Nanobody substitutions against UPF0102 protein SAMN05421779_104404

A helical glutamate, flanked by alanines and a glycine, stood out at this site on the Rhodospirillales UPF0102 protein SAMN05421779_104404. Nothing here was measured: both the structures and the effects on binding are computed predictions.

Target: MIETPPTADSKGRRAENVAALTLRFLGWQIEARRFTSGRGSGAGEVDLVARKGPVLAFIEVKARPTTTEALEAVTADQRQRIARAAEGWIAKHPSDAQAQIRFDVIAVPASGRPLHLADAWRPEPEDSAKPRERWRGFAQNT

Starting nanobody: QVQLQESGGGLVQAGGSLRLSCAASGSIESFLSIGWYRQAPGKQREFVAISFGGRNVYAGSVKGRFTISRDNAKNTVYLQMNSLEPEDTAVYYCNVNLYSRSYWGQGTQVTVSA

Computed backbone of the complex, before any changes:
Amino acid sequence: MIETPPTADSKGRRAENVAALTLRFLGWQIEARRFTSGRGSGAGEVDLVARKGPVLAFIEVKARPTTTEALEAVTADQRQRIARAAEGWIAKHPSDAQAQIRFDVIAVPASGRPLHLADAWRPEPEDSAKPRERWRGFAQNT
Amino acid sequence: QVQLQESGGGLVQAGGSLRLSCAASGSIESFLSIGWYRQAPGKQREFVAISFGGRNVYAGSVKGRFTISRDNAKNTVYLQMNSLEPEDTAVYYCNVNLYSRSYWGQGTQVTVSA
Repeated sequence: MIETPPTADSKGRRAENVAALTLRFLGWQIEARRFTSGRGSGAGEVDLVARKGPVLAFIEVKARPTTTEALEAVTADQRQRIARAAEGWIAKHPSDAQAQIRFDVIAVPASGRPLHLADAWRPEPEDSAKPRERWRGFAQNT
Repeated sequence: QVQLQESGGGLVQAGGSLRLSCAASGSIESFLSIGWYRQAPGKQREFVAISFGGRNVYAGSVKGRFTISRDNAKNTVYLQMNSLEPEDTAVYYCNVNLYSRSYWGQGTQVTVSA
């Protein structure tokens, strides 16, 4: 019998489970897992929304051995989706706009402890996040 | 350190309009969120309007009547208040979030007479 290798989805789910448990042991409250908002190309998604004291963190989890590799694995498209998830969260929870908001990354190696990179990145302002690129069709209508 | 100065409050008759301004000492393009809150006498401060990322969110009691906007060149955030009601009487506060810190203005009084 040939065992199939774990899928990318099952590896990612294991990493997310490990990260969530680690955060709880470190005193974080997990507010949501796999939080989504919106639909289609405007949809937002983030692996974890977590709170500790005044901090509200939108956290992406990557099955990688280091925080450098995990951060590099969070693509520009994923950062936009996470930022949109934060927007959706605030629309549902307006009082959280006053929190110390962070965008974190957790690296989960195959063995060893998860590595938490706090304040790993910050979204670019929405005005510079290319609404004009989407509307360049008036100049490029062919 | 961000300094915020609200202006534009005053006395207005019911049904009238006011525009509040919040001038910031830094570039408002770098802010994660910009919001307006209000506190009526004897009540807790409540959310009015928030601009977070590319979205504007309004309290139900002001939706359709109030509009938050910004002028990046002037580093100023506005709250346009139309169809004012006596229940809108309050001190209005500007709040900004710069990720790890938030800042409040001093407030501006809005009084709506019957």

Numbering is sequential along each chain, with no antibody scheme applied. That glutamate, target E87, initially formed a salt bridge with binder R55. The site continued past P94, A97 and Q98 to a strand containing I101 and a loop containing R122 and P123. Each round modified the running best, beginning with the starting nanobody.

1. L32->A shortened a CDR1 leucine that rested on target I101. Predicted binding was essentially unchanged, and the substitution was not kept. Alanine made no steady contact, the pose shifted, and binder Y99 lost its hydrogen bond to the target P123 backbone. Apparently neither contact was essential.

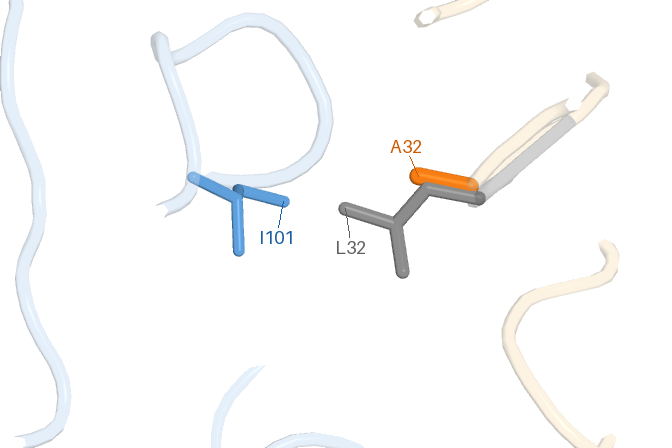
L32->A beside target I101, with the old side chain gray, the new one orange and target residues blue. In every panel, a dashed line is a polar contact in that particular model; some don't hold up in repeat predictions, and the text doesn't count them.

2. Y99->L replaced a CDR3 tyrosine that paired backbones with target I101, lay against R122 and P123, and hydrogen-bonded to the P123 backbone. The variant was predicted to bind far more weakly and was dropped. It could not be placed confidently, suggesting that leucine could not stand in for the broad aromatic ring.

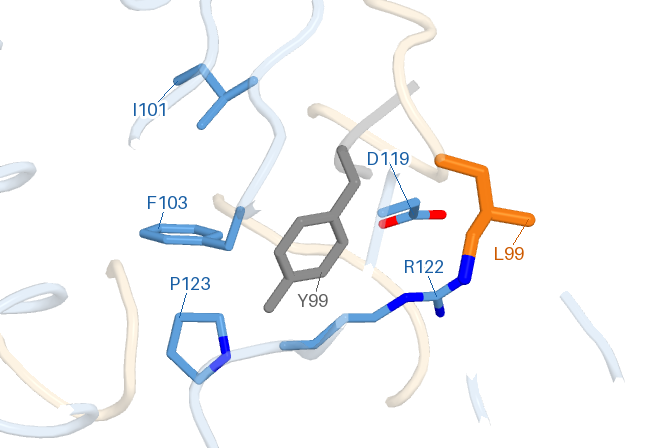
Y99->L near target I101, R122 and P123.

3. G53->R/R55->Y/Y99->V changed that tyrosine again, along with a CDR2 glycine grazing target E87 and E126 and the arginine paired with E87. Much weaker binding was predicted, and the starting design stayed. No reliable pose emerged. Losing Y99 might have sufficed, though the three effects were inseparable.

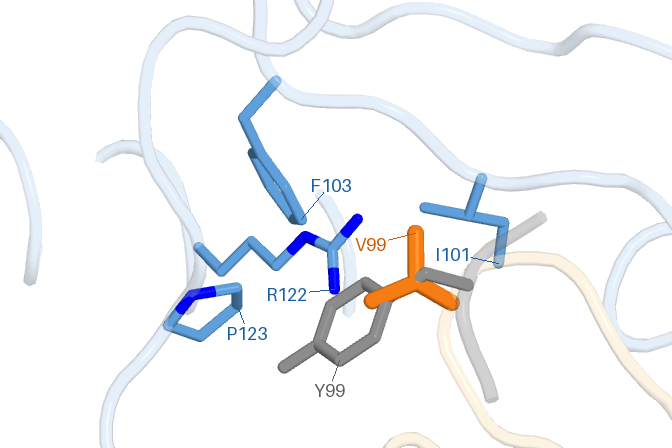
Y99->V near target I101, F103 and P123.

4. G54->R/V57->T altered a CDR2 glycine that brushed target E87 and E126 and a valine resting on A91. The pair was predicted to bind more tightly and became the running best. In a shifted pose, R54 hydrogen-bonded through its backbone to E87, despite lying near the like-charged target R84, and T57 still touched A91. Binder Y37 gained a hydrogen bond to target Q98 and binder R55 reached A91, while Y99 lost its bond to P123. The new seating may explain the gain.

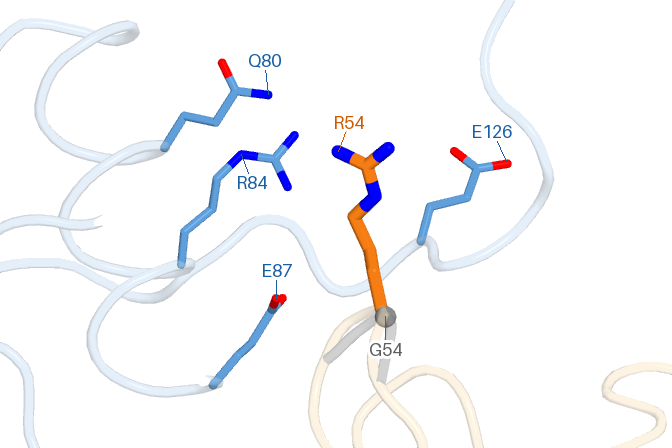
G54->R among target R84, E87 and E126.

5. F52->Q put an amide in place of a CDR2 ring nestled among target A86, E87, I90 and I101. The prediction was for weaker binding, so F52 stayed. Glutamine touched I90 and hydrogen-bonded to the E87 and A91 backbones, but left A86 and I101 as the pose moved. The new polar bonds probably could not repay the lost nonpolar packing.

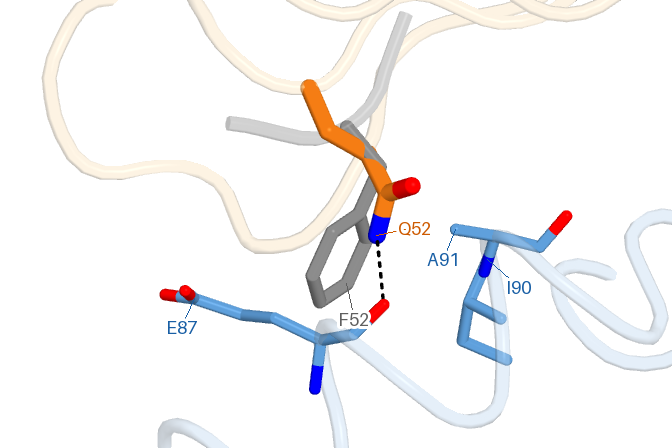
F52->Q near target E87, I90 and A91, with the old binder laid onto the new pose.

6. F52->Y/N95->L added a hydroxyl to the same ring and replaced a CDR3 asparagine that skimmed target Q98. This pair was predicted to bind more weakly and was set aside. L95 packed against target A97 and Q98, but Y52 no longer reached I101, and binder Y37 lost its bond to Q98. Either a poorly accommodated hydroxyl or the leucine could have been responsible.

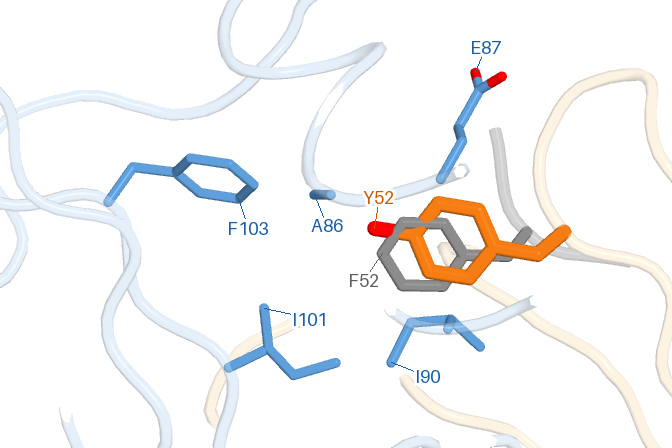
F52->Y among target A86, E87, I90 and I101.

7. I50->V/G53->N/S102->K changed a CDR2 isoleucine lying on target P94 and A97, the glycine beside E87, and a CDR3 serine just touching Q98. Predicted binding weakened, and none was retained. N53 hydrogen-bonded to E87, K102 bonded to the Q98 backbone, and binder R54 formed a salt bridge with target E126. However, the pose shifted, V50 lost P94, and R54 lost its bond to E87. Those losses may have outweighed the added polar contacts.

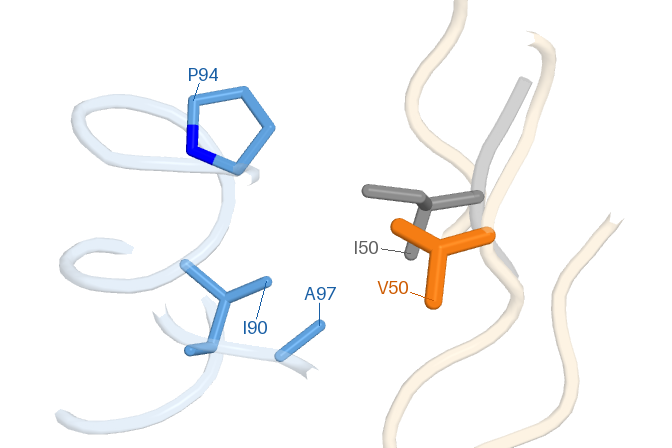
I50->V near target P94 and A97.

8. G53->L gave a side chain to the glycine that only grazed target E87. Tighter binding was predicted, making this the running best. Leucine packed against target A83, E87 and P123, probably filling space between helix and loop. Even a glutamate offers nonpolar carbons to pack against.

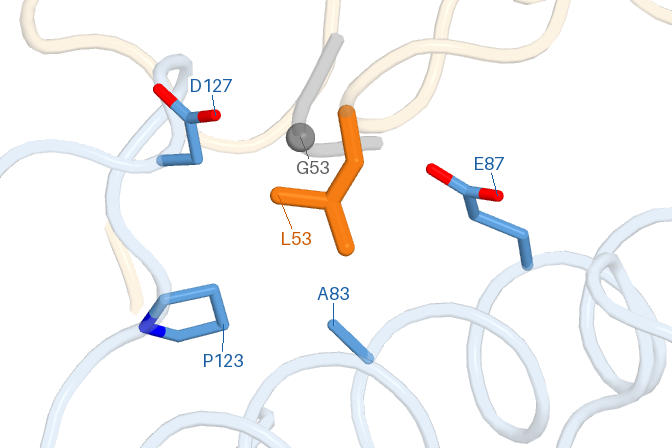
G53->L among target A83, E87 and P123.

9. Y99->Q replaced the tyrosine, which now lay against target F103, R122 and P123 while pairing backbones with I101. The variant was predicted to bind more weakly and was discarded. Glutamine hydrogen-bonded to target D119 and R122 but gave up F103, P123 and the backbone pairing. The ring may have helped hold CDR3 against the strand.

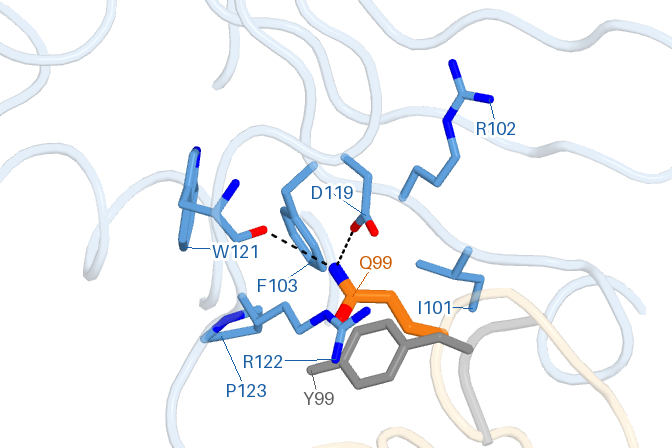
Y99->Q near target I101, F103, D119 and R122.

10. R55->Y/T57->S/N95->L altered the arginine lying on target E87 and A91, the threonine on A91, and the asparagine near Q98. Predicted binding fell sharply, leaving the running best in place. Y55 kept both neighbors and L95 packed on Q98, but S57 lost A91 and binder I50 lost target P94. Thinner packing or the missing positive charge near E87 could have contributed.

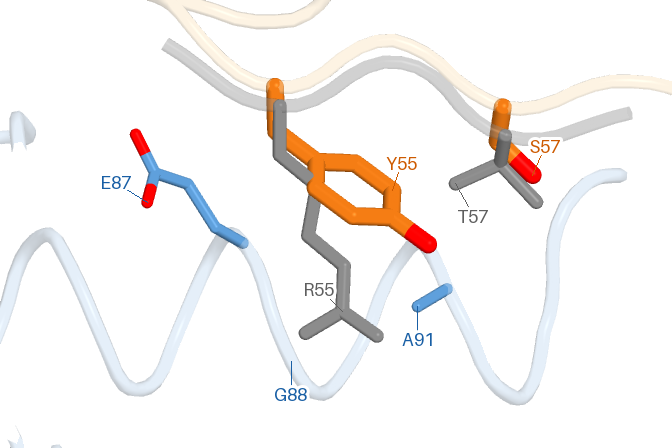
R55->Y/T57->S near target E87, G88 and A91.

11. I50->R introduced a charge where isoleucine covered target P94 and A97. This variant was predicted to bind far more weakly and was rejected. Arginine kept only A97, while binder F47 left P94, binder W104 left Q98, and binder S33 lost its hydrogen bond to the A97 backbone. A long, charged side chain probably disrupted this nonpolar patch.

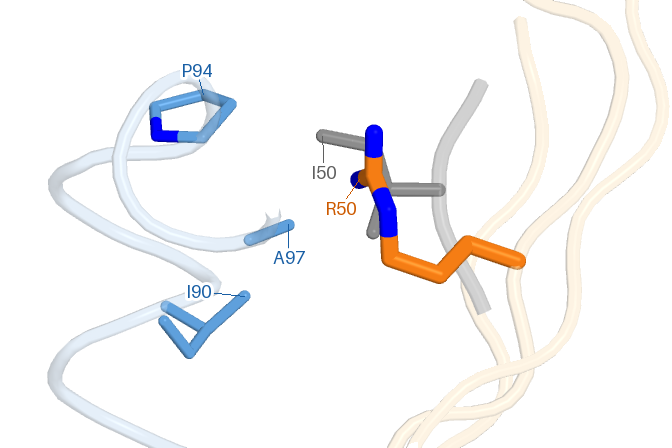
I50->R near target I90, P94 and A97.

12. S30->N/N56->I/S100->L changed CDR1 and CDR2 residues without steady target contacts, plus a CDR3 serine grazing target Q100. The trio was predicted to bind more tightly and became the running best. N30 only brushed target P125, L100 brushed Q100 and R122, and I56 made no steady contact. These contacts did not explain the gain.

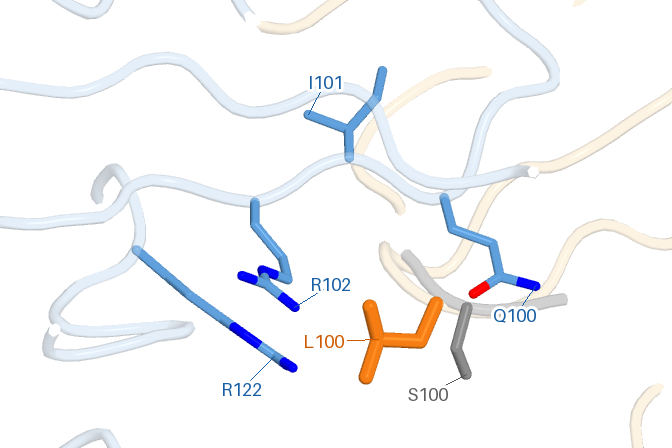
S100->L near target Q100 and R122.

13. S33->F/R54->K/R55->H replaced the CDR1 serine bonded to the target A97 backbone and both CDR2 arginines, which together contacted E87, A91 and E126. Binding was predicted to be much weaker, and the set was dropped. With no dependable pose, the cause remained uncertain; crowding by F33 was one possibility.

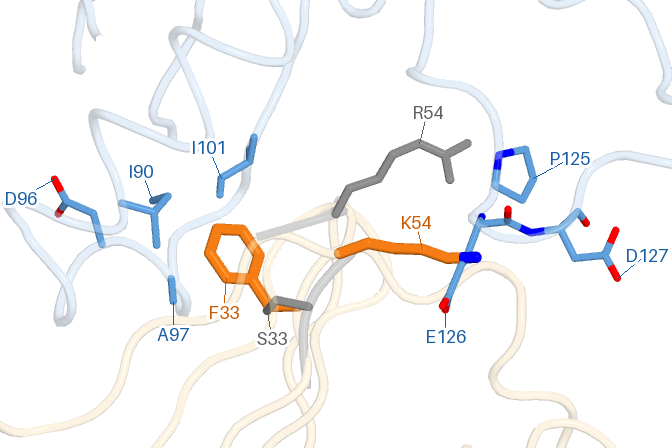
R54->K/S33->F near target A97 and E126, with the variant laid onto the earlier design's pose.

14. E29->S/S33->G/R101->K changed a CDR1 glutamate skimming target P125 and K130, the serine bonded to A97, and a CDR3 arginine without steady contact. Predicted binding stayed about level, and the running best stood. S29 still grazed P125, while G33 and K101 made no steady contact. The S33 hydrogen bond therefore seemed dispensable, at least in this combination.

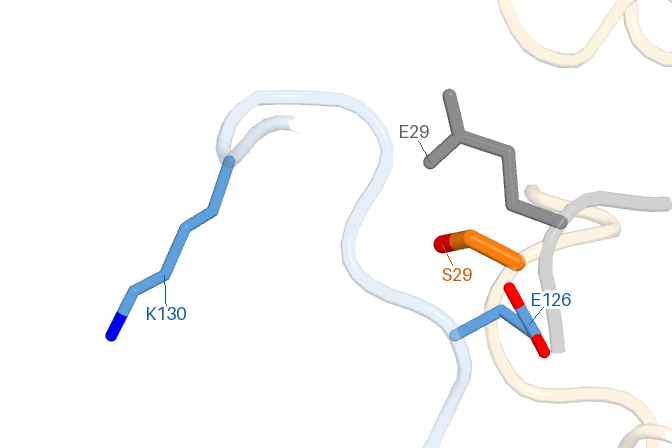
E29->S near target E126 and K130.

15. L32->W/F52->I/L53->M exchanged the leucine on target I101, the ring among A86, E87, I90 and I101, and the leucine on A83, E87 and P123. Far weaker binding was predicted, so all three were discarded. The pose shifted: W32 took over A86 and I101 from position 52, M53 lost A83, and binder S33, Y37 and R54 lost hydrogen bonds. Shape apparently mattered as well as hydrophobicity.

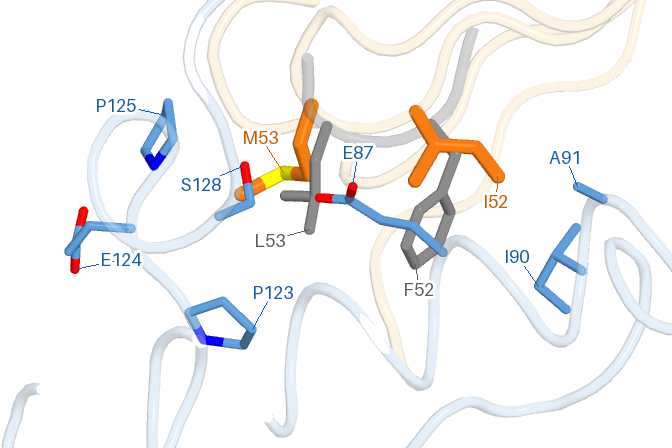
L53->M/F52->I near target E87, I90 and P123, with the old binder laid onto the new pose.

16. R54->G restored glycine where arginine lay on target E126 and bonded through its backbone to E87. The reversion was predicted to bind more weakly, so R54 stayed. Glycine made no steady contact, the pose shifted, and the Y37 bond to target Q98 and the R55 contact with target A91 disappeared. Both had arrived in round 4, suggesting that R54 supported that seating.

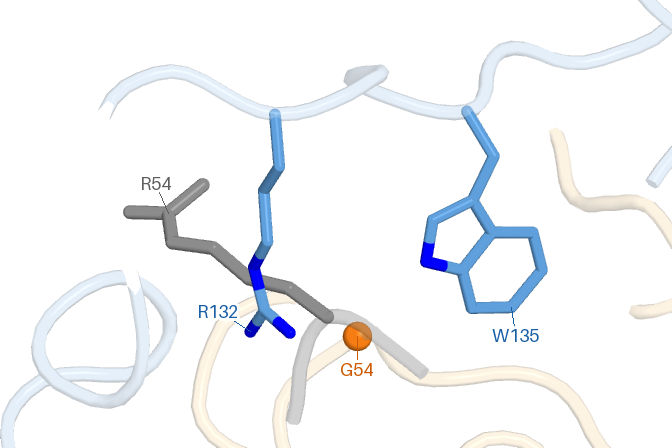
R54->G with target R132 and W135, the old binder laid onto the new pose.

The overall best came from round 12 and carried S30->N/G53->L/G54->R/N56->I/V57->T/S100->L. It was predicted to bind far more tightly than the starting nanobody, with a confidently modelled interface.

Final nanobody: QVQLQESGGGLVQAGGSLRLSCAASGSIENFLSIGWYRQAPGKQREFVAISFLRRITYAGSVKGRFTISRDNAKNTVYLQMNSLEPEDTAVYYCNVNLYLRSYWGQGTQVTVSA

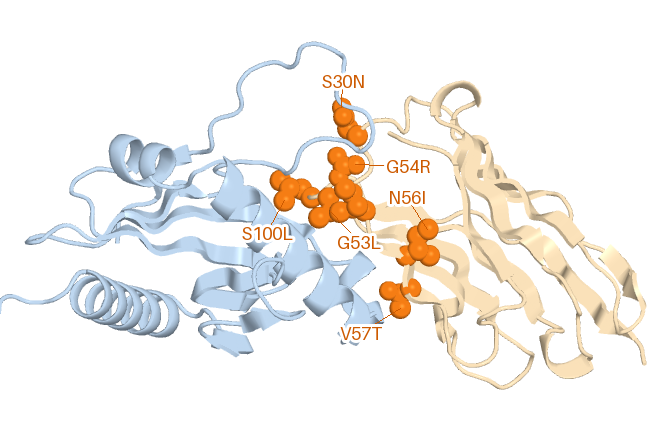
The final complex, with the target pale blue, the binder pale orange and side chains that differ from the start as orange spheres.

For this target, the predictions favor close packing around E87: binder F52 reaching from the helix to I101, L53 spanning A83 and P123, and R54 beside E87 and E126. They also favor nonpolar I50 over target P94 and A97, and aromatic Y99 against the strand and loop. Binder R55 and T57 covered target A91, and framework F47, Y37 and W104 covered P94 and Q98, though none was varied alone. Binder positions 32 and 33 appeared to tolerate smaller residues. The predictions argue against a charge at position 50, removing the ring at 52 or 99, returning 53 or 54 to glycine, and trading well-fitted packing for extra hydrogen bonds.